# Substitutions in a minibinder against a PqqD family protein

The target was a PqqD family protein from Bacteroidales.

Target sequence: MVLNPKAGVKLRKVGNQYMIVEANEENANMSDVYSLNHTAALLWQQVEKGGTTPDMLADYLCENFEIDKEVAINDIERQMAEWKSFGLLL

Starting binder sequence: NNLRLNKETIERLALIFYDIVRRIMAKKGIPTAEEATEEERKAGKPYFTVEKMTFEIEGDYLAVAVYVFIHNANMDLVKIYDIPIEDAKKALN

Backbone model:
């Protein structure tokens, strides 16, 4: 239930951009730099606090973006799938 | 054993790195824009294009950055490689 980000992955803000820099575990000569849009960055910040559940993220969206809970749940499911496919979320 | 970044060499490296990135993204379930069906794209499934590649020689290394735009997603990706020049030469032969 609690979301588990990959160890050592931290969001950084450089100017107006939110980025995650990750060294590729399979090839030490490779790095991935993910550029997150504003909404994705805010959600990742909630996850970085620790103890964050998907329902808490959905509530966060409802409180901050004036959307229905059903829409927020769907958006969170999509965002979690995206993060898992990139290996950022366990 | 010098590596020169003339137009022909850059074009060959671009094909090599495009294929490397395509295979990596395929393992993540993310097709190219050409591989994704129109139905998949309209359903909001992610697919990618390579917008830009840069190549620079830094000492004994070739620095490669591949700028990947991921459609229908909230993140974009830059894949950065630091390749020993000897390995880059092998890939070109």
């Amino acid at each position: 239930m609690v979301l588990n980000p990959k160890a050592g992955v931290k969001l950084r803000k450089v100017g107006n951009q939110y980025m995650i820099v990750e060294a590729n575990e399979e090839n030490a000569n490779m790095s991935d730099v993910y550029s997150l849009n504003h909404t994705a960055a805010l959600l990742w910040q909630q996850v970085e606090k620790g103890g964050t559940t998907p329902d808490m993220l959905a509530d966060y969206l409802c409180e901050n973006f004036e959307i229905d809970k059903e829409v927020a749940i769907n958006d969170i499911e999509r965002q979690m799938a995206e993060w898992k496919s990139f290996g950022l979320l366990l | 054993n010098n590596l020169r970044l003339n137009k022909e060499t850059i074009e060959r490296l671009a094909l090599i790195f495009y294929d490397i990135v395509r295979r990596i993204m395929a393992k993540k379930g993310i097709p190219t824009a050409e591989e994704a069906t129109e139905e998949e794209r309209k359903a909001g499934k992610p697919y990618f294009t390579v917008e830009k590649m840069t190549f620079e020689i830094e000492g004994d290394y070739l620095a490669v950055a591949v700028y990947v735009f991921i459609h229908n997603a909230n993140m974009d990706l830059v894949k950065i490689y630091d390749i020993p020049i000897e390995d880059a030469k092998k890939a070109l032969n």

All structures and binding effects were predicted computationally, and none was measured.

## The third strand and its adjoining loop

The first mutant carried M75→F, replacing a methionine in the binder's third strand that nestled among target Y34, L36, E82, W83, F86 and L88. Against the template (the best design so far, here the starting sequence), the predicted outcome was a loss. No reliable pose emerged, suggesting that a rigid ring fitted this largely hydrophobic pocket less well than flexible methionine.

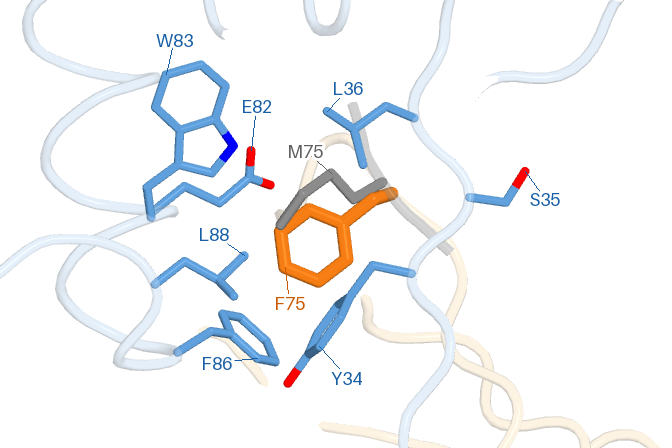
M75→F with target Y34, L36, W83 and F86, showing the old side chain in gray, the new in orange and target residues in blue. Here and below, any dashes link polar atoms that lie close in one sampled model; a bond that most other predictions lack is treated as absent in the text.

P84→A replaced a proline further along the strand that grazed target N29. This mutant likely ranked below the template as a binder. It could not be placed with confidence, which so marginal a contact did not explain.

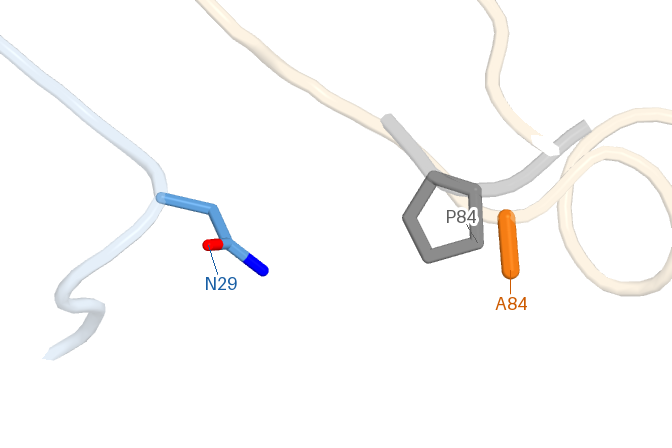
P84→A with target N29.

A73→K lengthened a loop residue that lightly touched target E82. The substitution was predicted to disfavor complex formation. The pose became uncertain, perhaps because lysine was too long for this loop despite the nearby acid.

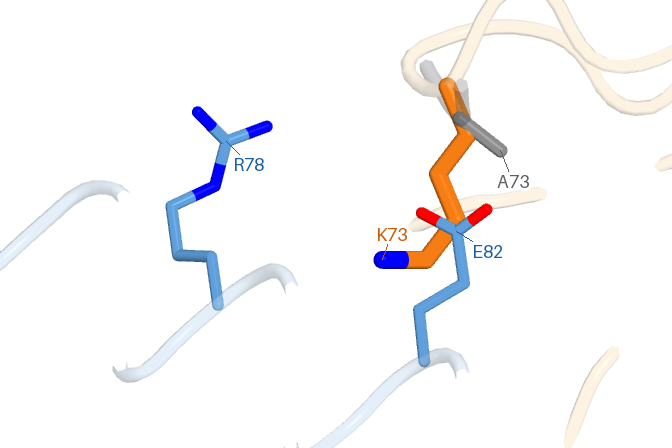
A73→K laid onto the template's pose, with target R78 and E82.

N74→S altered the next loop residue, which hydrogen-bonded to target N37 and Q79 and made a backbone hydrogen bond with E82. Predicted recognition of the target was far better, and this mutant became the template. Serine kept the backbone bonds and the Q79 bond, while its side chain exchanged N37 for E82. Its hydroxyl plausibly suited the geometry of this polar site better than asparagine's amide.

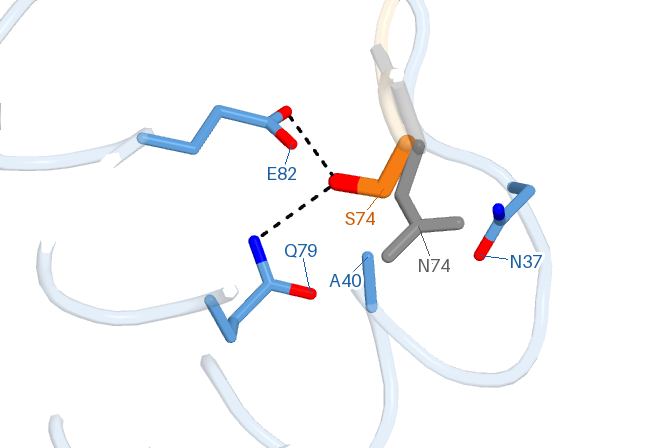
N74→S with target N37, Q79 and E82.

## The first helix and the strand pairing

In K27→N/K28→L/L77→F, helix residue K27 had lacked a steady partner, K28 had lain against target S85 and F86 and bonded to the F86 backbone, and strand residue L77 had rested on target D32 and Y34. Predicted binding moved sharply downward. The pose shifted, none of the new residues held a contact, and binder I30 and I70 left target F86. Uncovering that ring may have contributed, although no single substitution could be blamed.

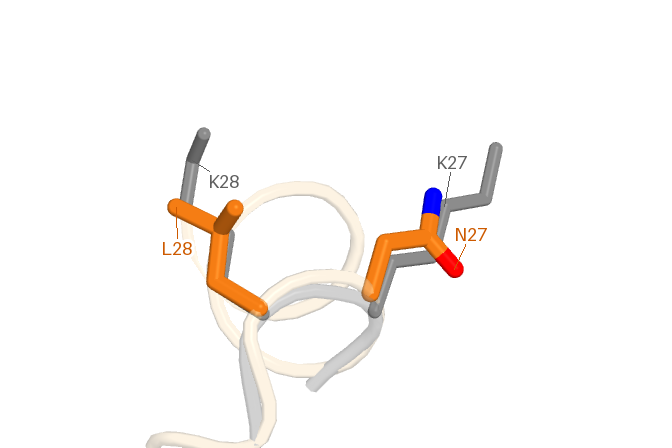
K27→N and K28→L, with the template laid onto the new pose.

M75→F/K79→Y/I80→T changed the pocket methionine, a lysine salt-bridged to target D32, and an isoleucine whose backbone paired with target S31. The modelled interaction was far weaker than the template's. The binder sat differently, with all three positions disengaged. M75→F had been unfavorable alone, and losing the salt bridge may have compounded it.

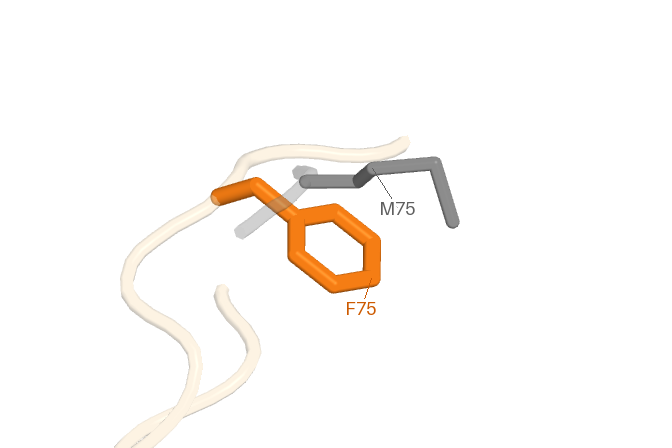
M75→F, with the template laid onto the new pose.

S74→N/L77→V/I80→P involved the loop's bonds to target N37, Q79 and E82, the packing against D32 and Y34, and the pairing with S31. Relative to the template, the computed outcome was a large loss. All three positions lost their contacts in an altered pose. The mutant reversed an earlier gain, and proline, lacking an amide hydrogen, probably also disturbed strand pairing.

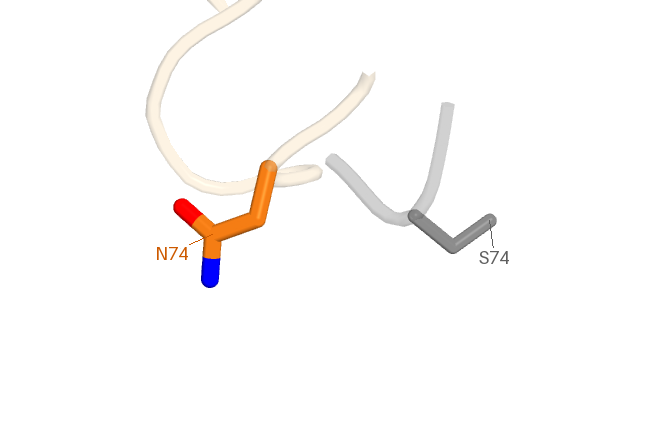
S74→N, with the template superposed on the new pose.

## A flanking loop and the middle of the strand

P46→L changed a binder loop residue with no persistent target contact. The mutant was predicted to rank above the template, and replaced it. Leucine brushed target E82 and F86, while a backbone hydrogen bond between binder G44 and target R78 disappeared. Added nonpolar cover beside F86, or a freer loop, may have outweighed that loss.

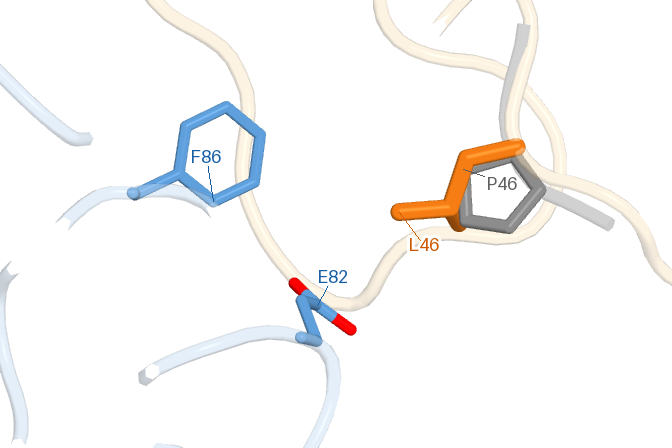
P46→L with target E82 and F86.

D76→L replaced an aspartate whose backbone paired with target S35. The substitution was predicted to strongly disfavor complex formation. No dependable pose was found. The backbone contact alone did not explain this, but the position may have needed a polar side chain.

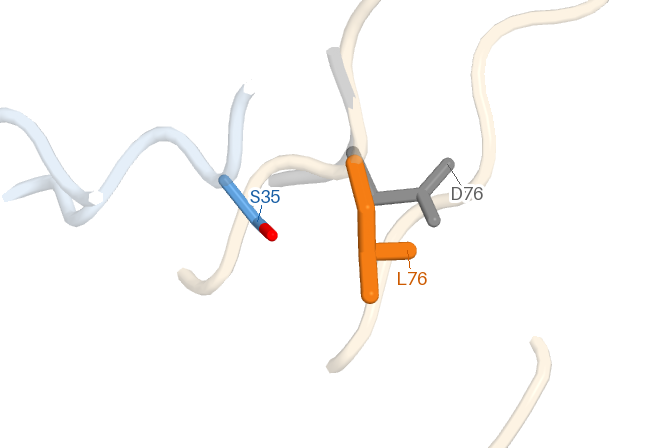
D76→L with target S35.

V78→R introduced a charge where the binder's backbone paired with target V33. Modelled recognition was intact, and the template was retained. The pairing persisted, presumably because it depended little on this side chain.

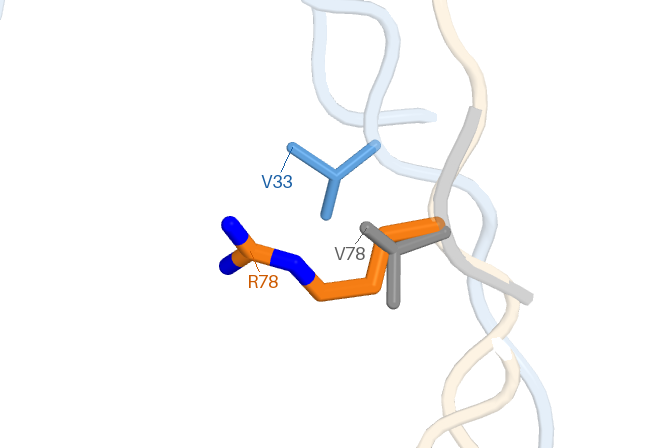
V78→R with target V33.

I80→R placed the same charge at the position paired with target S31. Predicted binding moved downward. The binder adopted another pose, in which the arginine had no lasting partner. A long, charged side chain apparently suited this position less well than a hydrophobic one.

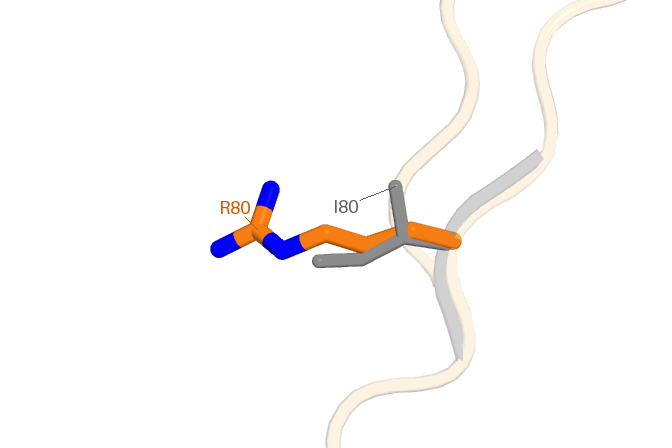
I80→R, with the template laid onto the new pose.

## Packing and polar contacts around the strand

I24→Q/I30→V/I80→Y changed a helix residue without steady contacts, a loop residue resting on target F86, and the strand residue paired with target S31. The predicted interaction was stronger than the template's, and all three substitutions were carried forward. Binder Y80 kept the pairing and added packing against target V33, Q24 grazed target M30, and binder V30 and M25 both met F86. The broader packing plausibly helped, but the contributions were not separated.

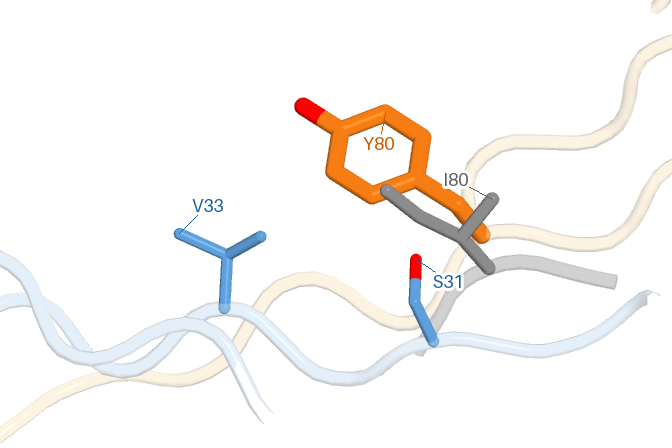
I80→Y with target S31 and V33.

S74→Q replaced the serine bonded to target N37, Q79 and E82. The predicted outcome was neutral, so serine stayed. Glutamine kept backbone bonds with N37 and E82, hydrogen-bonded to N37 and lay against Q79, while binder A73 settled against E82. Neither small size nor a side-chain bond to E82 therefore seemed essential.

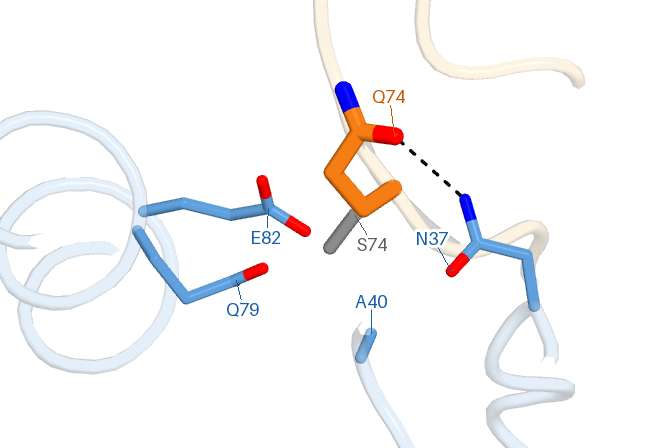
S74→Q with target N37, Q79 and E82.

D76→N removed the charge from the residue paired with target S35. The mutant likely ranked alongside the template, which was kept. The pairing survived, and comparison with leucine suggested that polarity or shape mattered here more than charge.

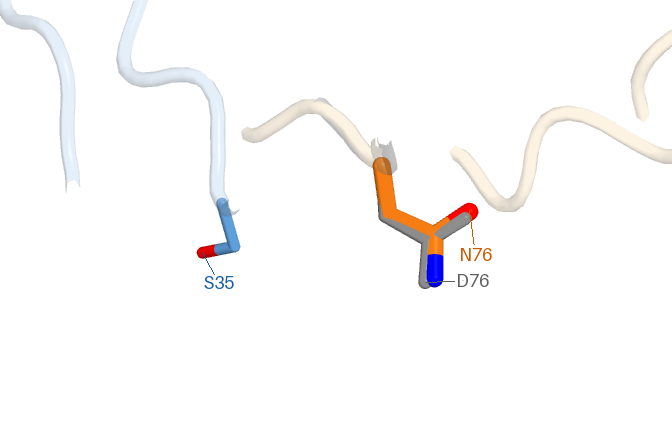
D76→N with target S35.

L77→Y enlarged the side chain lying against target D32 and Y34. It was predicted to disfavor complex formation severely. Tyrosine touched the same residues, so the contacts did not account for the result, although a bulky ring may have fitted poorly.

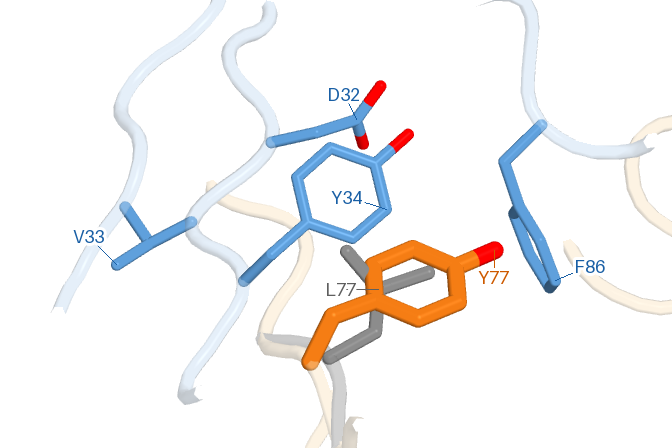
L77→Y with target D32, V33, Y34 and F86.

D82→N neutralized a strand residue whose backbone paired with target N29. Computed recognition was essentially unchanged, and the template stood. The pairing remained, suggesting that this charge contributed little.

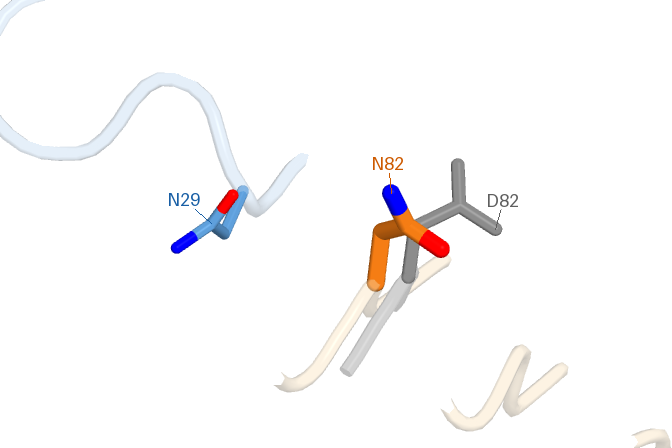
D82→N with target N29.

A73→R/D76→G/K79→I altered residues that had, respectively, grazed target E82, paired with S35, and formed packing and a salt bridge with D32. Predicted binding fell steeply. The binder lay elsewhere, with none of the three engaged. Crowding in the loop, glycine's flexibility and the missing salt bridge were all possible causes.

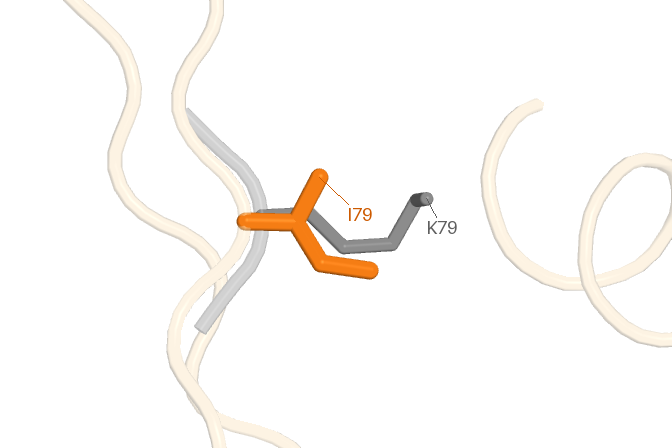
K79→I, with the template superposed on the new pose.

Q24→K/I70→N/Y80→L changed the helix residue grazing target M30, a second-strand residue against target F86, and the tyrosine contacting target S31 and V33. The modelled interaction was weaker than the template's. Binder K24 packed against M30, but N70 scarcely reached F86, and L80 kept only its backbone pairing. Binder M75 gained a backbone bond to target E82, while S74 lost one to target N37. Reduced packing at F86 and V33 was a plausible, though unisolated, cause.

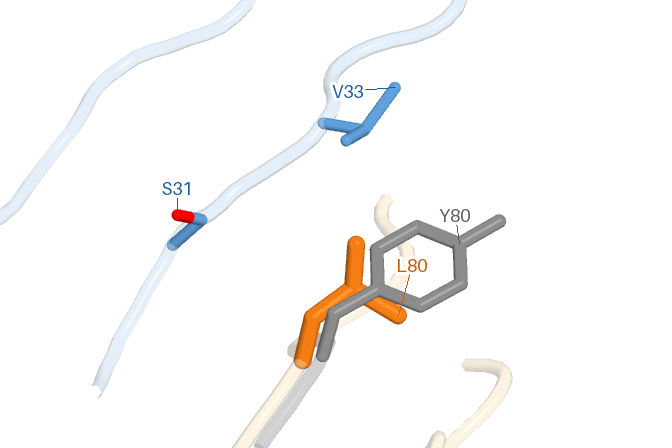
Y80→L with target S31 and V33.

## The interface as a whole

The best design carried I24→Q/I30→V/P46→L/N74→S/I80→Y. It was predicted to bind far better than the starting binder, with a confidently modelled interface.

Final sequence: NNLRLNKETIERLALIFYDIVRRQMAKKGVPTAEEATEEERKAGKLYFTVEKMTFEIEGDYLAVAVYVFIHNASMDLVKYYDIPIEDAKKALN

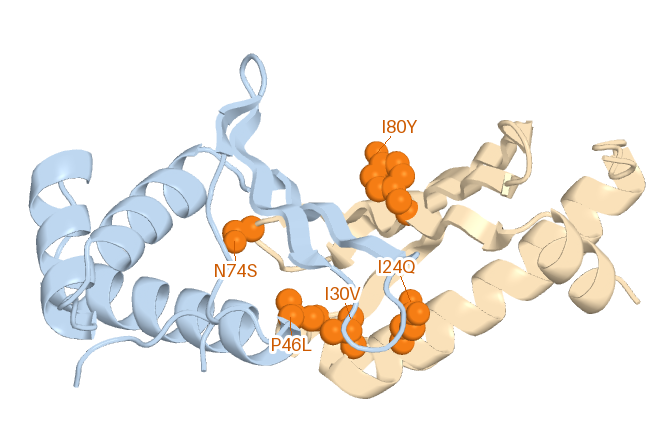
The final complex, with the target pale blue, the binder pale orange and side chains differing from the start as orange spheres.

The predictions favored a strand whose positions 76, 78, 80 and 82 paired with the backbone of target S35, V33, S31 and N29. Along it, they preferred flexible methionine at 75 for the hydrophobic pocket, aspartate or asparagine at 76, and leucine at 77, preceded by serine or glutamine at 74. The best design also kept K79 opposite target D32 and set Y80 against target V33, although neither was tested alone. Binder M25, K28, V30, I70 and M75 surrounded target F86, with L46 nearby on target E82.

Arginine at binder position 78 and asparagine at 82 were tolerated. The predictions argued against aromatic rings at 75 or 77, lysine at 73, asparagine at 74, leucine at 76, arginine at 80 and alanine at 84, and more tentatively against thinning the packing around target F86.